Substitutions in a minibinder against a bacterial UPF0033 domain-containing protein

The binder covers a surface of a bacterial UPF0033 domain-containing protein that is formed by two helical segments and an adjoining loop. This surface mixes nonpolar side chains with polar and charged ones.

Target sequence: MASVKSDQVLDCKGDVCPMPILKTKRAMDSLTSGQVLEMVSTDPGSANDLLSWCERTGNAIVGKEESGGVFTYYVKKK

Starting sequence of the 94-residue minibinder: SLEEIARAQKRLFDLFDEMDEFVEKVVKNPKLSKRIKRRGLAMVRNLKALYRDEDADAEEGSKAAIARMVFRLAARTFRQFKRLVKRALARANQ

A model of the two together, with the target as the first chain:
Amino acid sequence: MASVKSDQVLDCKGDVCPMPILKTKRAMDSLTSGQVLEMVSTDPGSANDLLSWCERTGNAIVGKEESGGVFTYYVKKK
Amino acid sequence: SLEEIARAQKRLFDLFDEMDEFVEKVVKNPKLSKRIKRRGLAMVRNLKALYRDEDADAEEGSKAAIARMVFRLAARTFRQFKRLVKRALARANQ
């Protein structure tokens, strides 16, 4: 999919579970409803972790990219 | 239901106890690096913090789901950490 516009970038490269999720949760505090967080991770398990967290919280993954072991997720705040 | 919440929370807290016991053994093992010891301590601390933060803001209807979510994350990262420790000990014993 085409690139999604993001309101804030969160760099989680090198972080392991659960740090990408914990940082995502904390980063959401600085966003308002409808804004998009761009979270970047090198942990391949982040997709499932983030999906589980989003399903529980009502936030939405609106895009994802993968290149060279780097995973980018676009998470829209509920 | 309260019974469902209690079951999910018990499973999670039992896993946290198991993780605490394992990490205590890691911290006391002189063959393991300070980096591995710090990683184990941080793993447990961060998972407990995630649970505490999610549970504190949750309505009753969400509490079982939160416990199950954190359980899955904890089980995965604990398994990975155990493999890391096993490899480190194998290298130290060669």

Each variant is made from the best design so far, called the template, and is compared with it. All structures and outcomes are predictions from a model, and none has been tested experimentally. The starting design is the first template. It cannot be placed reliably on the target, so its contacts are unknown.

(1) Relative to the template, I66E is predicted to make a poorer binder of the target. The substitution puts a charge in place of a branched hydrocarbon in binder helix 3. The position may prefer a nonpolar residue, but neither design has a dependable bound structure against which to check this. I66 is retained.

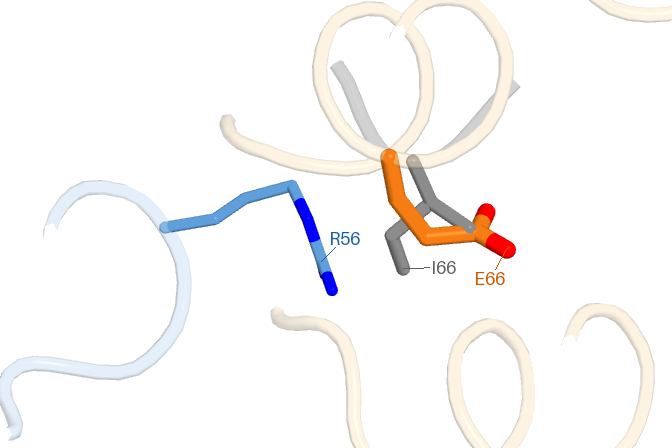
I66E near target R56, with the old side chain in gray, the new one in orange and the target residue in blue. Each close-up shows one of several predicted models, with close polar atoms joined by dashes; the text follows the consensus of the predictions, so the two can differ.

(2) N46W in the binder is expected to leave affinity for the target about the same. A large aromatic ring replaces a small amide in helix 2, and the binding mode remains undefined. Added nonpolar surface at this position does not appear sufficient to seat the binder, and the template keeps N46.

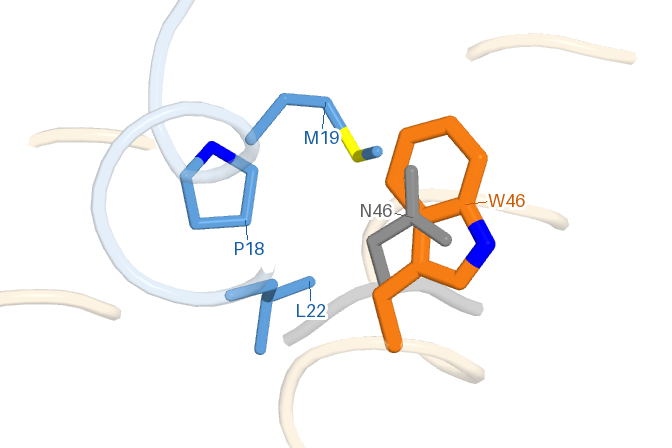
N46W with target residues P18, M19 and L22.

(3) According to the prediction, E54L makes the binder no better or worse at holding the target. Helix 2 loses a negative charge without evident cost, although this says little about a formed interface while the binder's placement is uncertain. The substitution is not carried forward.

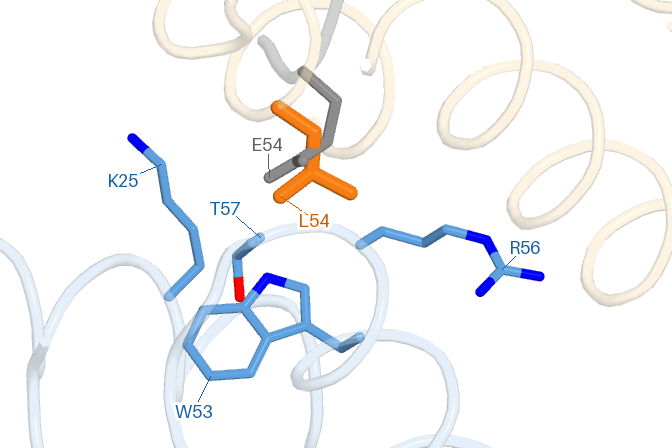
E54L with target residues K25, W53, R56 and T57.

(4) Compared with the template, D53Q gives a roughly equivalent binder in the model. A longer, neutral amide replaces a short acid in helix 2. No contacts can be assigned to either residue, and the template is unchanged.

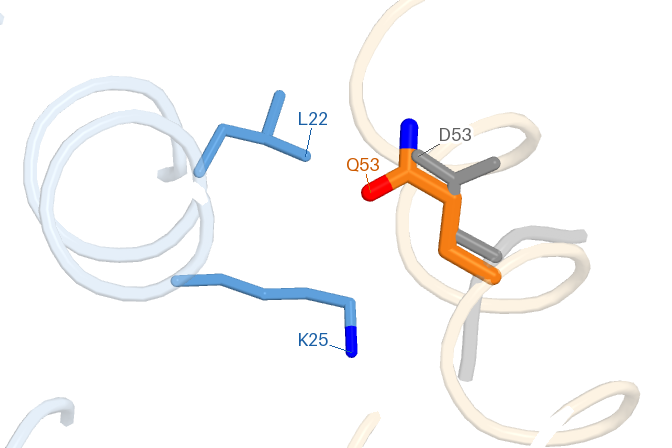
D53Q with target residues L22 and K25.

(5) L73A/R76Q is expected to lower affinity for the target. The pair removes both nonpolar bulk and a positive charge from binder helix 3. Either loss could matter, but the substitutions are made together and there is no trustworthy complex to help separate them. Neither is kept.

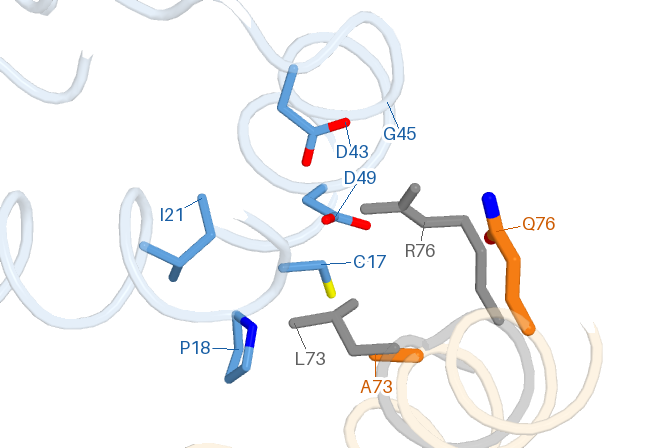
L73A/R76Q with target residues C17, P18, I21, D43, G45 and D49.

(6) In the prediction, E54D makes the binder worse at holding the target. Aspartate keeps the charge on a side chain that is one methylene shorter. Because uncharged leucine is tolerated here, charge alone does not account for the decline, and the interface is still unresolved. E54 stays.

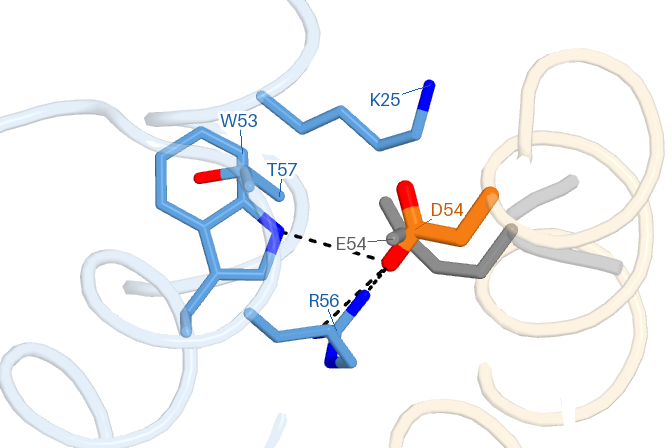
E54D with target residues K25, W53, R56 and T57.

(7) Relative to the template, E54Y yields a poorer predicted binder, again without a settled position on the target. Taken together, the substitutions at binder position 54 suggest that size and shape matter, or perhaps helix stability, since glutamate and leucine favor helices more than aspartate and tyrosine do. The starting design remains the template.

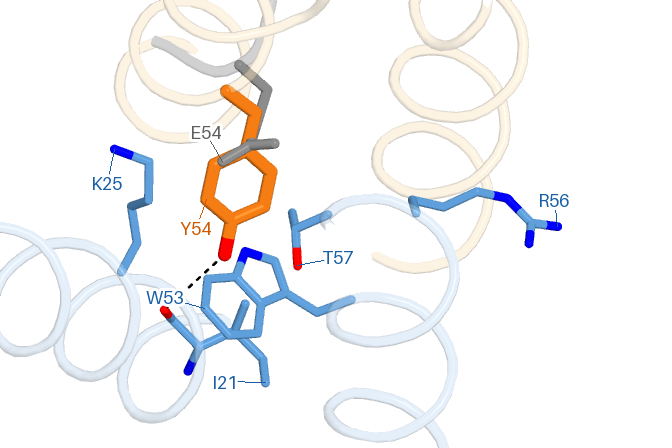
E54Y with target residues I21, K25, W53, R56 and T57.

(8) L47F in the binder is expected to raise affinity for the target. The complex now has a well-defined arrangement, in which F47 of helix 2 rests against C17 and P18 in the target loop. Aromatic faces pair well with proline rings and sulfur-containing side chains, so phenylalanine plausibly provides an anchor that leucine does not. L47F enters the template.

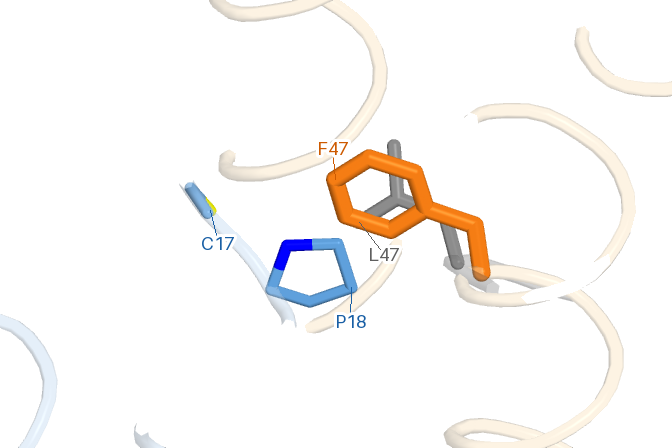
L47F with target residues C17 and P18.

(9) According to the prediction, F47W/L73V makes the binder much worse at holding the target. In the template, binder F47 meets target C17 and P18, while binder L73 lies against target D49. The variant can no longer be positioned with confidence. Tryptophan may be too large for the loop, or valine too short to fill the space that leucine leaves, and the two effects cannot be distinguished. Both substitutions are discarded.

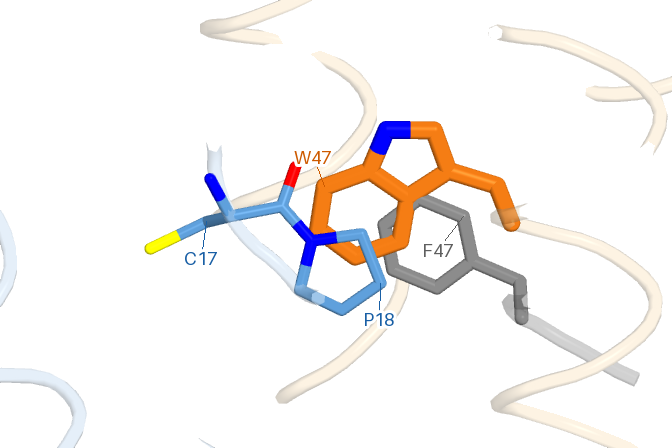
F47W with target residues C17 and P18.

(10) Against the template, F47Y is predicted to give a poorer binder. Y47 keeps the contact with target P18 but loses that with C17. Elsewhere, binder M69 gains contact with target S52, and binder N46 separates from target M19. The added hydroxyl may be hard to accommodate against the largely nonpolar loop, shifting the ring. F47 is retained.

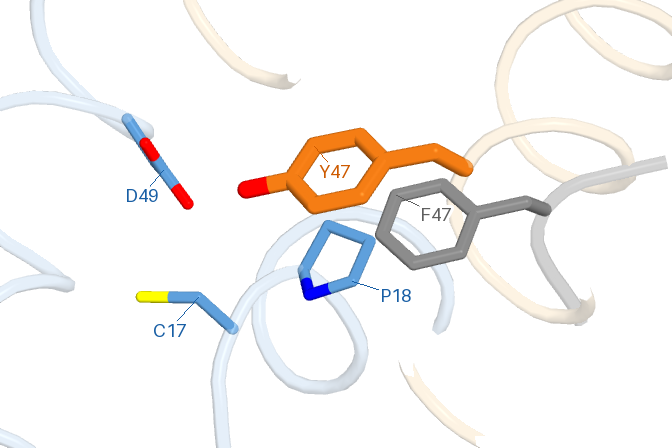
F47Y with target residues C17, P18 and D49.

(11) I66V is expected to raise affinity for the target. Both residues lie against target R56, and the differences appear elsewhere: binder M69 gains packing against target S52, binder R72 forms a hydrogen bond to the same serine, and binder N46 loses contact with target M19. A smaller side chain that is still nonpolar may let helix 3 settle more closely on the target. V66 is carried forward with F47.

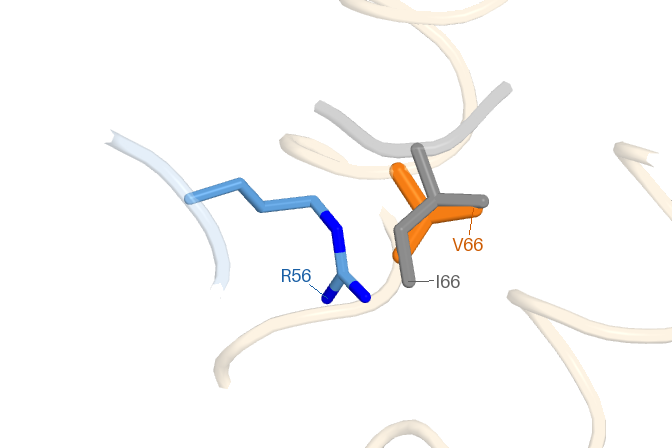
I66V with target residue R56.

(12) In the model, L73Y makes the binder far worse at holding the target. L73 of binder helix 3 fits against target C17 and D49, whereas the tyrosine variant has no reliable bound arrangement. The likely explanation is that this space between the target's loop and helix cannot take a long, rigid ring. The template keeps L73.

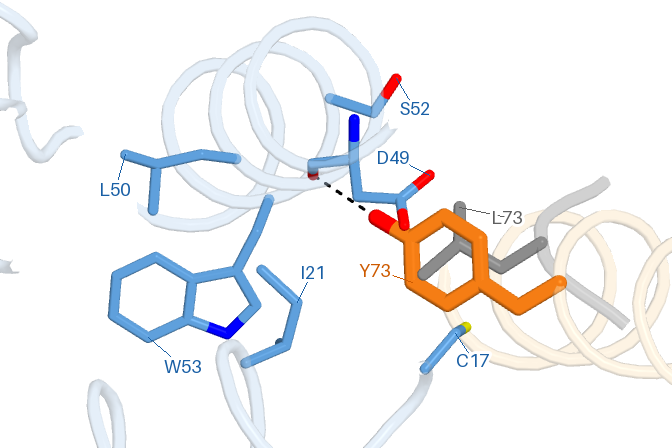
L73Y with target residues C17, I21, D49, L50, S52 and W53.

(13) Relative to the template, R76L makes a poorer binder in the prediction. Binder R76 forms a salt bridge with target D49, while leucine makes no persistent contact with the target. The hydrogen bond from binder R72 to target S52 also disappears, as does the packing of binder L73 against target C17. The charge pair therefore seems to help hold this stretch of helix 3 in place. R76 stays.

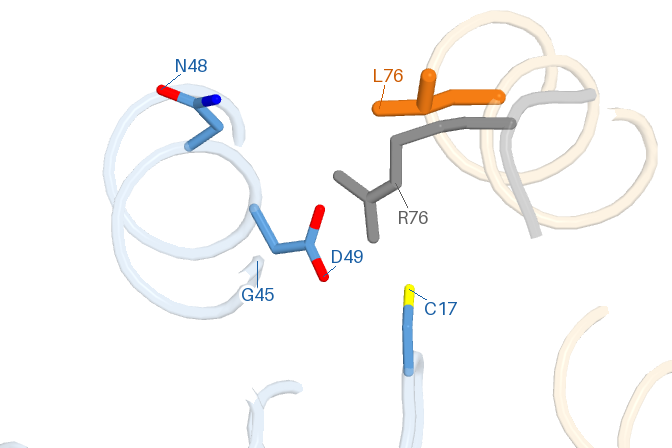
R76L with target residues C17, G45, N48 and D49.

(14) A58S is expected to leave affinity for the target essentially intact. A58 lies in a binder loop and only grazes target R56, and serine has no lasting contact there. Binder N46 regains its contact with target M19, without a net benefit. Position 58 appears peripheral enough for either small residue to serve, and the template keeps alanine.

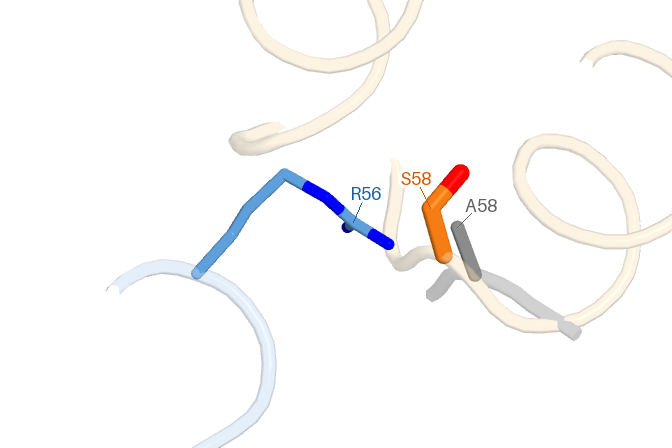
A58S with target residue R56.

(15) According to the prediction, A58W makes the binder worse at holding the target. Tryptophan lies across target R56 and T57, where alanine only brushes R56, so the contacts do not explain the decline. A bulky ring may impose a cost on the binder loop that the added packing does not repay. The substitution is not kept.

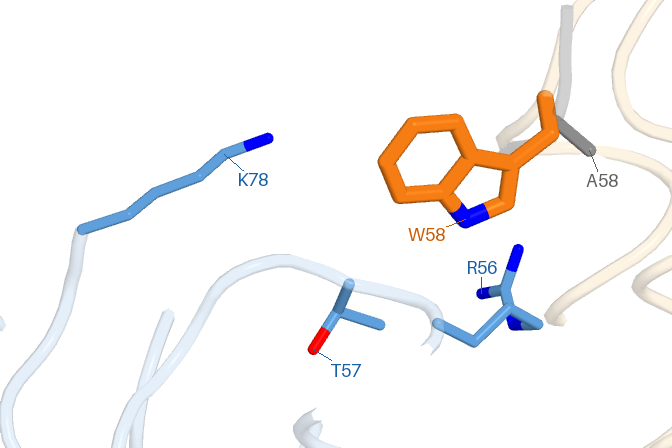
A58W with target residues R56, T57 and K78.

(16) Compared with the template, M69F is predicted to make a far better binder of the target. M69 of binder helix 3 touches target S52, W53 and R56. Phenylalanine keeps S52 and W53, gives up R56 and reaches I21, while binder N46 recovers its contact with target M19. The rigid ring probably fills the nonpolar space by I21 and W53 better than flexible methionine does, bridging the two target helices. F69 joins the template.

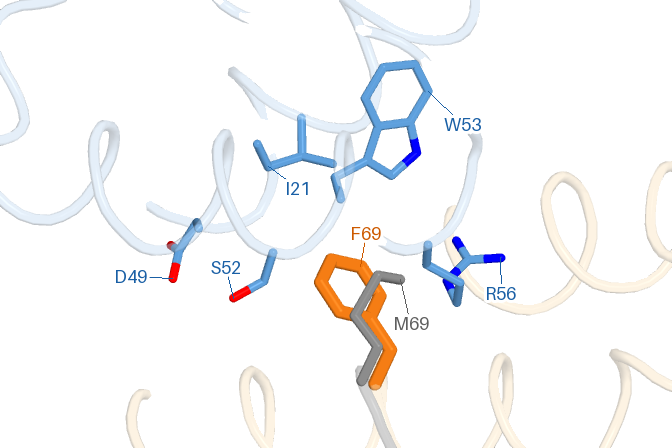
M69F with target residues I21, D49, S52, W53 and R56.

(17) D53E/F69Y is expected to raise affinity for the target. Binder E53, like the aspartate before it, lies against target K25 and forms a salt bridge with R26. Binder Y69 preserves the ring contacts with target I21, S52 and W53 and adds a hydrogen bond to the backbone of D49. That bond is a plausible source of the gain, but the longer acid may also improve the geometry of its salt bridge, and neither substitution is tested alone. Both are carried forward.

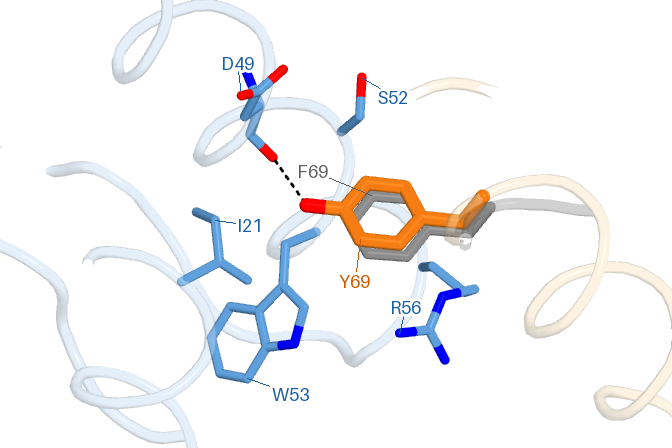
F69Y with target residues I21, D49, S52, W53 and R56.

(18) In the prediction, V66W/R76M makes the binder much worse at holding the target. Binder V66 has only marginal contact with target R56, and W66 instead rests on target W53. M76 loses the salt bridge to target D49 and finds no stable partner. In helix 2, binder E53 and E54 both lose their packing against target K25, and E54 loses its hydrogen bond to target W53. The missing salt bridge recalls R76L, and the tryptophan may also wedge helix 2 away, but the share of each is unknown. Neither is kept.

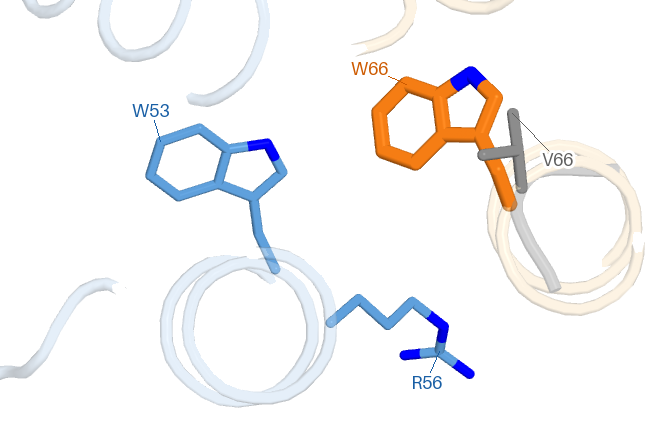
V66W with target residues W53 and R56.

The best design overall is variant 17, which differs from the start by L47F/D53E/I66V/M69Y. It is predicted to bind far better than the starting design, and its interface is modelled with confidence.

Final sequence: SLEEIARAQKRLFDLFDEMDEFVEKVVKNPKLSKRIKRRGLAMVRNFKALYREEDADAEEGSKAAVARYVFRLAARTFRQFKRLVKRALARANQ

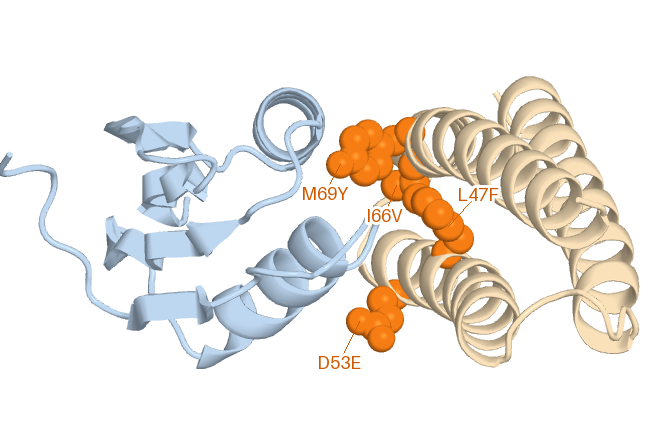
The whole final complex, with the target in pale blue, the binder in pale orange and the side chains that differ from the start as orange spheres.

The predictions favor a binder that presents two helices to this target, each with a closely fitted aromatic residue. On helix 2, position 47 is best served by phenylalanine against target C17 and P18. Beside it, binder L50 covers target P18 and L22, and binder N46 meets target P18 and M19. On helix 3, position 69 favors a ring that spans target I21, S52 and W53, with tyrosine also able to bond to the backbone of D49. Leucine at binder position 73 continues the packing against target C17 and D49, and compact valine is the best of the residues tried at position 66.

Around this core, the favored design complements the target's charges. Acidic residues on binder helix 2 face the basic part of the site: E53 pairs with target R26, E54 with target K25 and R56, and D57 with target K25. Binder E54 also forms a hydrogen bond to target W53. On helix 3, binder R76 pairs with target D49, and binder R72 forms a hydrogen bond to target S52. The roles of binder L50, D57 and R72 rest on the modelled structure alone, since no variant changes them.

The predictions disfavor enlarging binder F47, placing tyrosine at 73 or 54, shortening E54 to aspartate, introducing an acid at 66 and replacing R76 with a nonpolar residue. Tryptophan is unfavorable at 58 and suspect at 66, even though it touches the target at both. Overall, they favor fitted rings at 47 and 69, leucine at 73, small side chains at 58 and 66, and complementary charges around them.